# Side-chain changes in a nanobody against a TIGR01244 family phosphatase

The site on this alphaproteobacterial TIGR01244 family phosphatase mixes charged, polar and nonpolar residues across helices, strand and loops. A binder must cover the nonpolar surface without leaving polar groups stranded away from water. All complexes here are modeled, and all binding outcomes are predictions drawn from them, not measurements.

Target sequence: MKIETVSHKYAVSGQIVPEDVRVIAQAGYKTIVCMRPDGEAADQPRFDDIARAASGFEVKAAYVPVSGSATRSQLMQFRDVCEHLPKPVLGYCNSGARATSIYRASR

Starting nanobody: QVQLQESGGGLVQAGGSLRLSCAASGYTPFINRMGWYRQAPGKEREFVAAIEFDGSTNYADSVKGRFTISRDNAKNTVYLQMNSLKPEDTAVYYCAARIIVGPLKDYWGQGTQVTVSS

Computed backbone of the complex, before any changes:
Amino acid sequence: MKIETVSHKYAVSGQIVPEDVRVIAQAGYKTIVCMRPDGEAADQPRFDDIARAASGFEVKAAYVPVSGSATRSQLMQFRDVCEHLPKPVLGYCNSGARATSIYRASR
Amino acid sequence: QVQLQESGGGLVQAGGSLRLSCAASGYTPFINRMGWYRQAPGKEREFVAAIEFDGSTNYADSVKGRFTISRDNAKNTVYLQMNSLKPEDTAVYYCAARIIVGPLKDYWGQGTQVTVSS
């Protein structure tokens, strides 16, 4: 797992596994946002498994799935998450690219 | 947690109309999908209609053209306009919502009875 800082409130990574959530919480992240739709790959952890792991560490998990470019509705949902959930936020998708793009588009 | 309160059920003659409402409270900035399901005595709960945050809708074949779902995001309320009602529409109607935070699950209201007399 490789975390890339984008701002002091937001970082990104590629796909995570439930076991990564402990390390993410220990690093001080308060919210995880999944931008990868469930079912993109056969061996992909489901968002619900990440969310259950996150609840064990008092980390919020949110699901804002994006295939390709984010729609205006998805941008609004992402902004709501960042506005109302605790910071700092770790966004993830397959490579981190969607998570970076939606953040830059939401600014 | 999301709390859902249905209203607008009742007794109506066949061919008549009813409008159901469902107001949501709690976690309302995170509500994505809202919808209606129904359950008649001795039958399994079935999907009726759903509306996404962006306004896109989906309907069960049995209600297309007769039922219309809509939402007012400012009031966190979903509506089901039911026209041309038939006795087979008799059921308890349940509001459902999904939020984008935490493990994905549907939240359910207590239900409202709709009875269509012949």
């Amino acid at each position: 797992m490789k975390i890339e800082t984008v701002s002091h409130k937001y970082a990104v990574s590629g796909q995570i596994v439930p076991e990564d959530v402990r390390v993410i919480a220990q690093a001080g992240y308060k919210t995880i946002v999944c931008m990868r739709p469930d079912g993109e790959a056969a061996d992909q952890p489901r968002f619900d498994d990440i969310a259950r792991a996150a609840s064990g560490f008092e980390v919020k998990a949110a699901y804002v799935p994006v295939s390709g470019s984010a729609t205006r509705s998805q941008l609004m949902q992402f902004r709501d998450v960042c506005e109302h959930l605790p910071k700092p936020v770790l966004g993830y998708c397959n490579s981190g690219a969607r998570a970076t793009s939606i953040y830059r588009a939401s600014r | 947690q999301v709390q859902l309160q249905e209203s607008g059920g009742g007794l109506v003659q066949a061919g008549g109309s009813l409008r159901l409402s469902c107001a949501a409270s709690g976690y309302t900035p995170f509500i994505n999908r809202m919808g209606w399901y129904r359950q008649a005595p001795g039958k399994e709960r079935e999907f009726v209609a759903a509306i996404e945050f962006d306004g896109s809708t989906n309907y069960a074949d049995s209600v297309k053209g007769r039922f219309t779902i809509s939402r007012d995001n400012a009031k966190n309320t979903v509506y089901l306009q039911m026209n041309s009602l038939k006795p087979e529409d008799t059921a308890v109607y349940y509001c459902a919502a999904r939020i984008i935070v935490g493990p994905l699950k549907d939240y359910w209201g207590q239900g409202t009875q709709v009875t269509v007399s012949s």

Numbering is sequential along each chain and follows no antibody scheme. Each trial mutates the baseline, the best nanobody so far.

## Trial 1. p.Tyr27Trp

The nanobody is modified by p.Tyr27Trp, and its predicted affinity rises. Tyr27, in CDR1, only grazes target Lys60, and the larger tryptophan makes no persistent contact with the target, so the contacts do not explain the gain. The mutation enters the baseline.

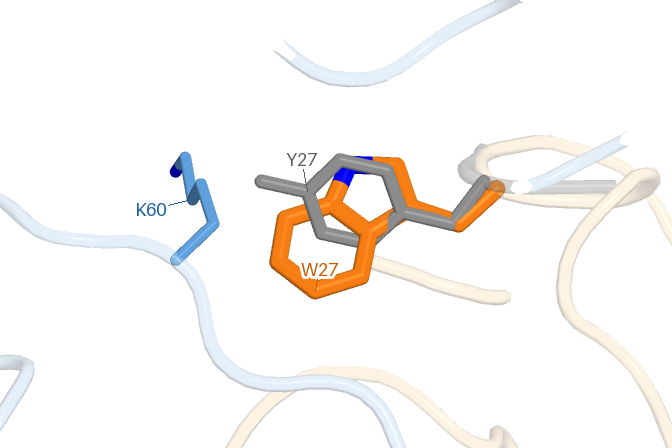
p.Tyr27Trp near target Lys60, with the old side chain gray, the new one orange and target residues blue. Only one of the repeated predictions is pictured each time, with dashes for its possible hydrogen bonds; only those that persist from model to model count as bonds in the text.

## Trial 2. p.Leu104Ser

The p.Leu104Ser variant is predicted to bind about as tightly as the baseline. Leu104, in CDR3, rests against target Phe47, Asp48 and Tyr63, and its backbone hydrogen-bonds to Asp48. Serine gives up the packing but keeps that bond and adds a side-chain bond to Asp48. Binder Asn32 also gains a hydrogen bond to target Gln77, and binder Pro103 meets target Arg52. These gains may offset the loss. Leucine stays.

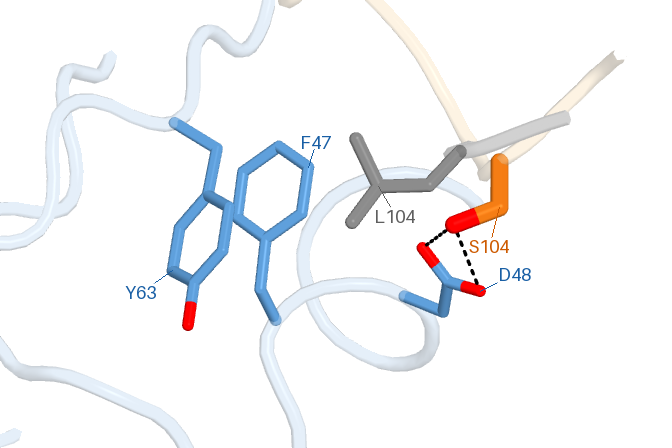
p.Leu104Ser with target Phe47, Asp48 and Tyr63.

## Trial 3. p.Ile100Gln

With p.Ile100Gln in place, predicted binding is weaker than for the baseline. Ile100, in CDR3, forms a backbone-to-backbone hydrogen bond with target Tyr63. Glutamine preserves it and both touches and hydrogen-bonds to target Gln77, which may not repay the cost of taking an amide out of water. Isoleucine stays.

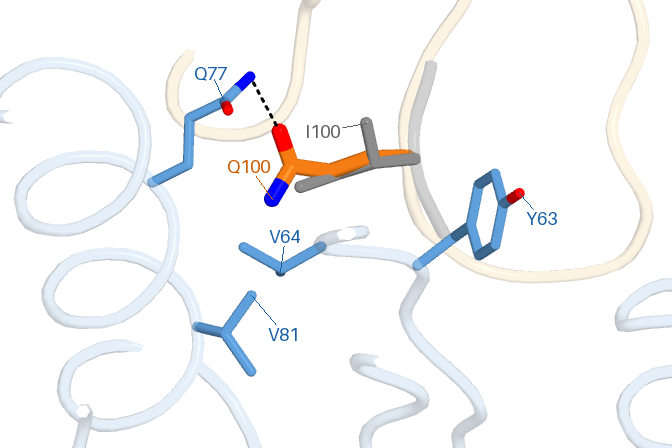
p.Ile100Gln with target Tyr63, Val64, Gln77 and Val81.

## Trial 4. p.Asn32Tyr

Introducing p.Asn32Tyr lowers predicted affinity, and the mutation is dropped. In CDR1, asparagine and tyrosine alike only brush target Gln77, although binder Phe30 gains contact with target Val81. The ring finds no new partner, but the contacts leave the decline unexplained.

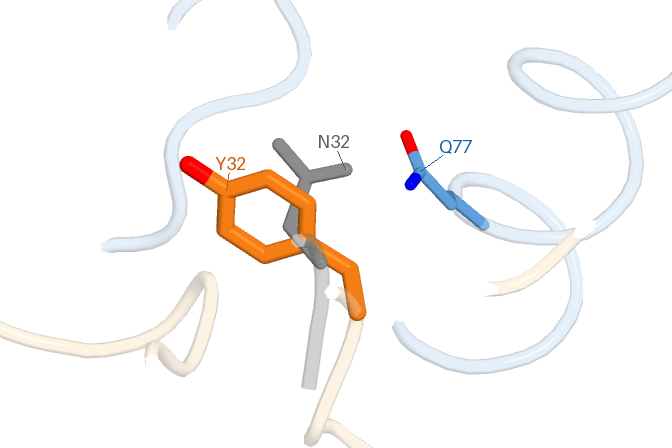
p.Asn32Tyr with target Gln77.

## Trial 5. p.Val101Leu

The p.Val101Leu variant is predicted to bind more tightly and becomes the baseline. Val101, in CDR3, touches target Leu85, whereas leucine reaches both Leu85 and Ala62, plausibly filling this nonpolar patch better. Binder Asn32 also gains a hydrogen bond to target Gln77, and binder Pro103 gains contact with target Arg52.

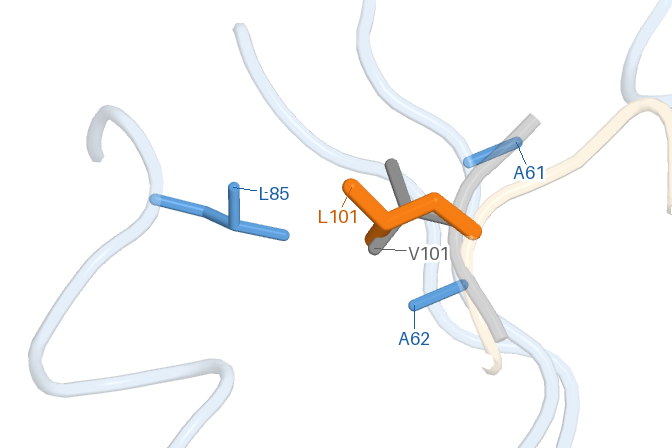
p.Val101Leu with target Ala61, Ala62 and Leu85.

## Trial 6. p.Leu104Val

With p.Leu104Val, predicted binding is far weaker, so leucine stays. Valine keeps the backbone bond and the contacts with target Phe47 and Tyr63, but no longer packs against Asp48. Binder Leu101 and Pro103 lose target Ala62 and Arg52, respectively, and new contacts from binder Phe30, Ile31 and Ile100 evidently fail to compensate. Branching next to the backbone may displace the loop.

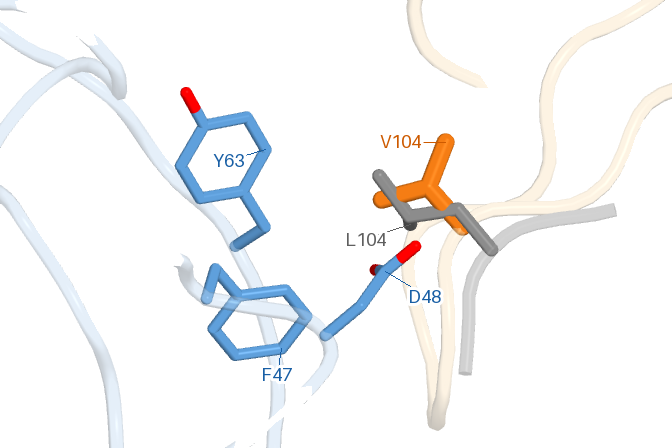
p.Leu104Val with target Phe47, Asp48 and Tyr63.

## Trial 7. p.Leu104Thr

Through p.Leu104Thr, predicted affinity falls sharply, and the baseline stands. Like serine, threonine trades leucine's packing for a side-chain hydrogen bond to target Asp48. As with valine, binder Leu101 loses target Ala62. The β-branch shared by threonine and valine is a plausible cause, although serine was tested on an earlier baseline.

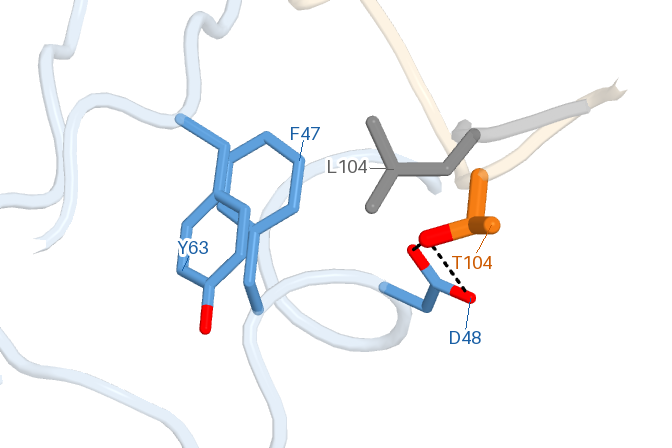
p.Leu104Thr with target Phe47, Asp48 and Tyr63.

## Trial 8. p.Ile100Phe

The p.Ile100Phe variant is predicted to bind far more loosely and is discarded. In this baseline, Ile100 lies against target Gln77 while bonding to the Tyr63 backbone. Phenylalanine yields no reliable model of the complex, perhaps because its ring crowds the paired backbones.

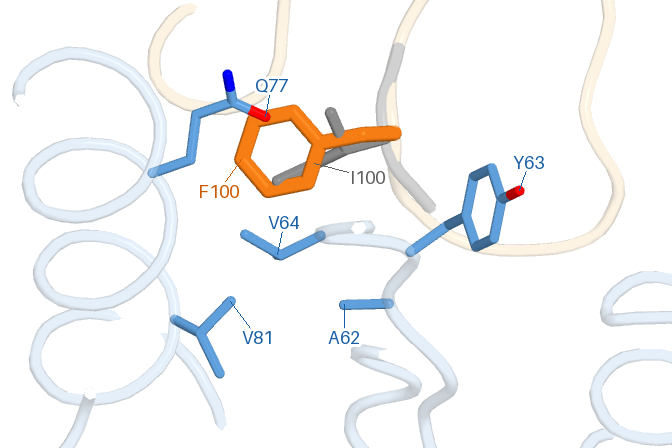
p.Ile100Phe with target Ala62, Tyr63, Val64, Gln77 and Val81.

## Trial 9. p.Leu104Pro

With p.Leu104Pro, predicted binding is far weaker, and no dependable pose emerges. Proline lacks the backbone NH with which leucine probably bonds to target Asp48, and its ring also restricts the loop's shape. Leucine stays.

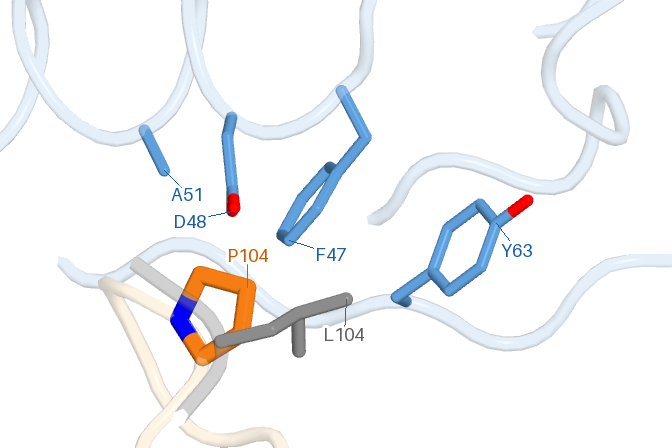
p.Leu104Pro laid onto the earlier design's pose, with target Phe47, Asp48, Ala51 and Tyr63.

## Trial 10. p.Ile100Ser

Introducing p.Ile100Ser greatly lowers predicted affinity, so isoleucine stays. Serine keeps the backbone pairing and adds packing and a hydrogen bond at target Tyr63, but loses Gln77. Binder Phe53, Leu101 and Pro103 lose target Met76, Ala62 and Arg52, respectively, while binder Phe30, Asn32 and Phe53 find new contacts. This rearrangement suggests that isoleucine's nonpolar bulk helps seat the nanobody.

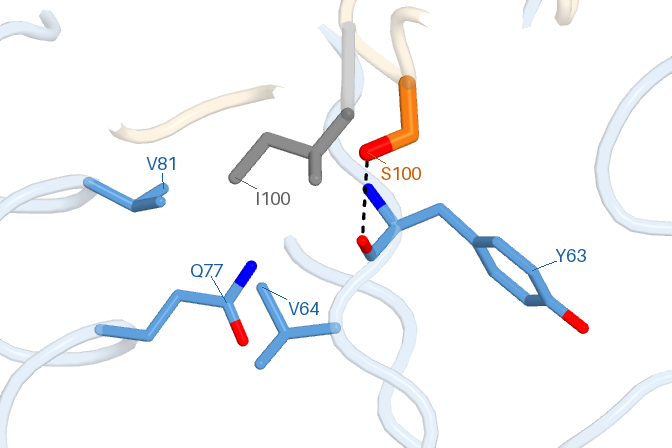
p.Ile100Ser with target Tyr63, Val64, Gln77 and Val81.

## Trial 11. p.Pro103Ser

The p.Pro103Ser variant is predicted to bind far more loosely and is set aside. Pro103, in CDR3, lies against Ala51 and Arg52 on a target helix, whereas the serine variant cannot be placed with confidence. Proline probably supplies both a compact nonpolar surface and a constraint on the loop.

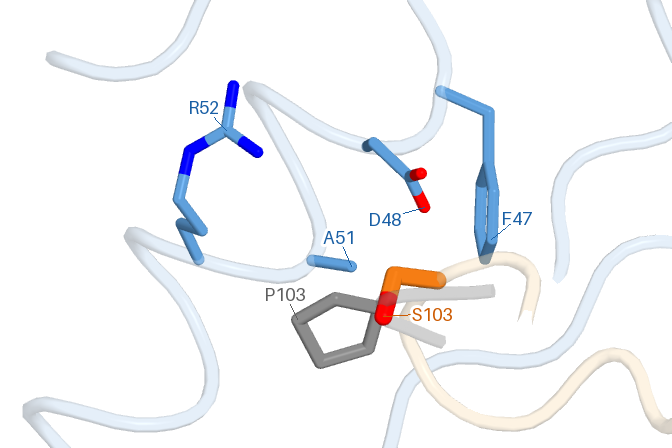
p.Pro103Ser laid onto the earlier design's pose, with target Phe47, Asp48, Ala51 and Arg52.

## Trial 12. p.Leu101Phe

With p.Leu101Phe, predicted binding is far weaker, and the pose is uncertain. The space that leucine occupies by target Ala62 and Leu85 seems to reward a step up from valine but not a rigid aromatic ring. Leucine stays.

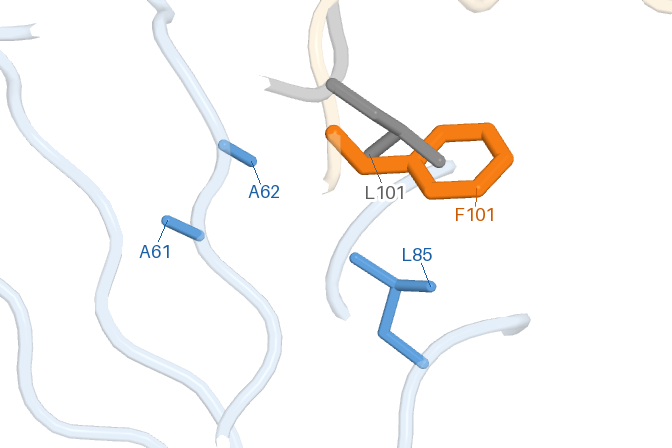
p.Leu101Phe with target Ala61, Ala62 and Leu85.

## Trial 13. p.Pro29His

Through p.Pro29His, predicted affinity rises, and the variant becomes the baseline. Pro29, in CDR1, touches target Asp80 and His84, while histidine touches only His84. A favorable meeting of imidazole rings or a freer backbone could help, but the contacts alone do not account for the gain.

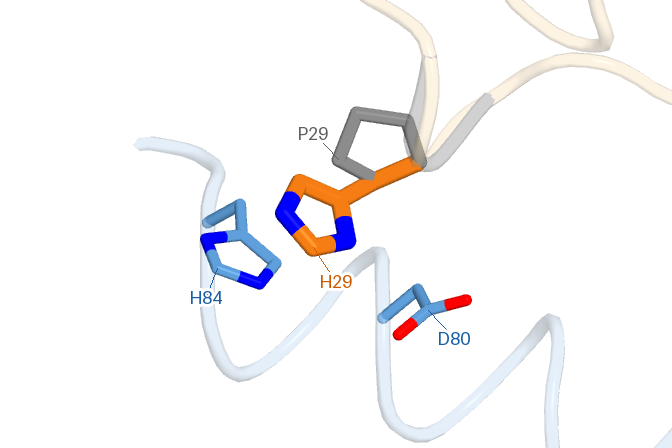
p.Pro29His with target Asp80 and His84.

## Trial 14. p.Pro103Val

The p.Pro103Val variant is predicted to bind far more loosely, so proline stays. Valine keeps target Arg52 but exchanges Ala51 for Asp48. Binder Leu101 and Leu104 lose their packing against target Ala62 and Asp48, respectively, while binder Asp54 meets target Ser73. Since serine also fares badly, proline's geometry probably matters more than nonpolar character alone.

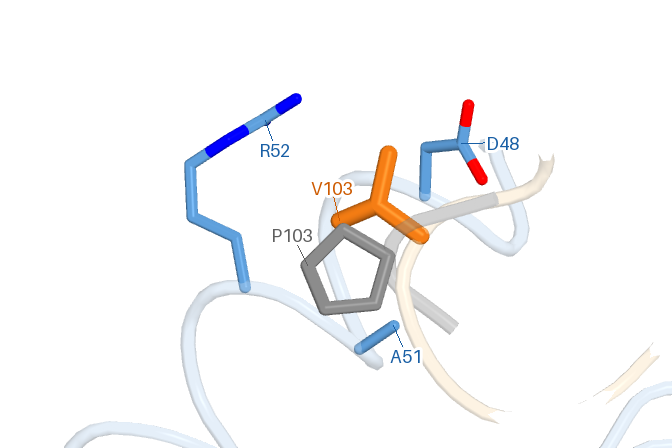
p.Pro103Val with target Asp48, Ala51 and Arg52.

## Trial 15. p.Ile100Trp

With p.Ile100Trp, predicted binding is far weaker, and the baseline is unchanged. As with phenylalanine, no trustworthy pose results. The space beside target Tyr63 and Gln77 appears to suit a medium aliphatic side chain better than aromatic or polar ones.

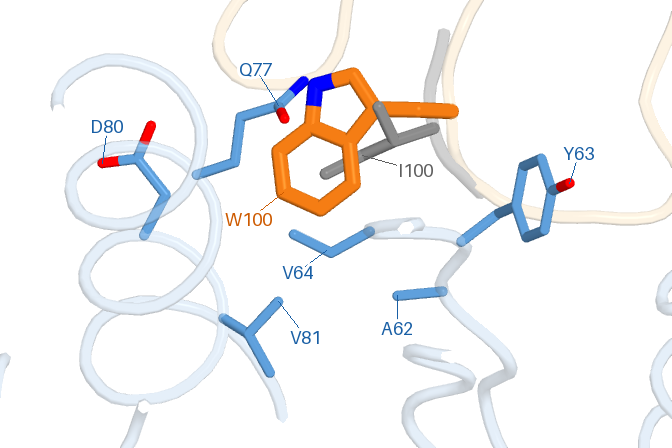
p.Ile100Trp with target Ala62, Tyr63, Val64, Gln77, Asp80 and Val81.

## Trial 16. p.Phe53Leu

Introducing p.Phe53Leu lowers predicted affinity, so phenylalanine stays. Phe53, in CDR2, spans Ser73, Met76 and Gln77 on a target helix, while leucine reaches only Gln77. The broad ring likely covers this surface better, including the nonpolar methionine.

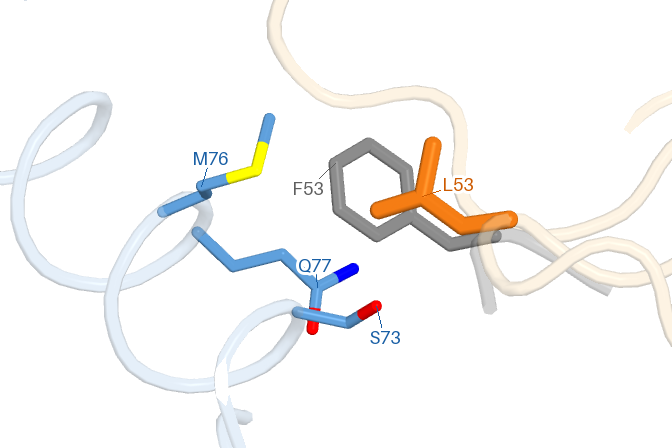
p.Phe53Leu with target Ser73, Met76 and Gln77.

## Trial 17. p.Phe30Ser

The p.Phe30Ser variant is predicted to bind far more loosely and is not kept. Phe30, in CDR1, nestles against target His84 and Leu85. Serine gives no reliable pose, suggesting that a small hydroxyl cannot replace the ring as a nonpolar anchor.

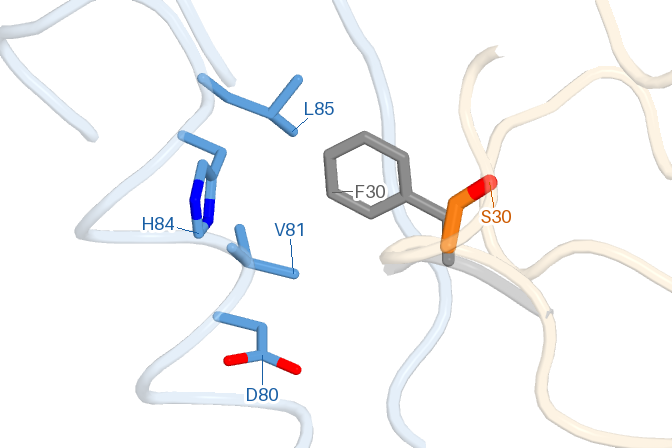
p.Phe30Ser with target Asp80, Val81, His84 and Leu85.

## The resulting nanobody

The best design carries p.Tyr27Trp/p.Pro29His/p.Val101Leu. It is predicted to bind far better than the starting nanobody, through a confidently modeled interface.

Final sequence: QVQLQESGGGLVQAGGSLRLSCAASGWTHFINRMGWYRQAPGKEREFVAAIEFDGSTNYADSVKGRFTISRDNAKNTVYLQMNSLKPEDTAVYYCAARIILGPLKDYWGQGTQVTVSS

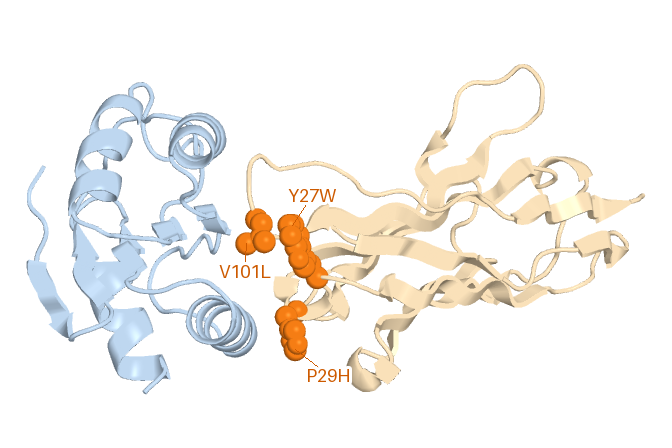
The whole final complex, with the target pale blue, the binder pale orange and side chains that differ from the start as orange spheres.

## What the predictions favor

The predictions favor a CDR3 that runs along the target strand, with the backbones of binder Ile100 and Gly102 bonded to those of target Tyr63 and Ala61. Closely fitted aliphatic side chains accompany this pairing: Ile100 against target Gln77, Leu101 against Ala62 and Leu85, and Pro103 against Ala51 and Arg52. Binder Leu104 covers target Phe47 and Tyr63 and bonds through its backbone to Asp48, although serine is comparable on an earlier baseline.

Outside CDR3, the models favor aromatic rings at binder positions 30, against target His84 and Leu85, and 53, against Ser73, Met76 and Gln77. The small amide of binder Asn32 bonds to target Gln77. Binder Trp27 and His29 are preferred for reasons that remain unclear.

In the binder, the predictions argue against aromatics at 32, 100 and 101, polar residues at 100, smaller side chains at 30 and 53, replacement of Pro103, and proline or β-branching at 104. An added hydrogen bond is not in itself enough to improve predicted binding at this site.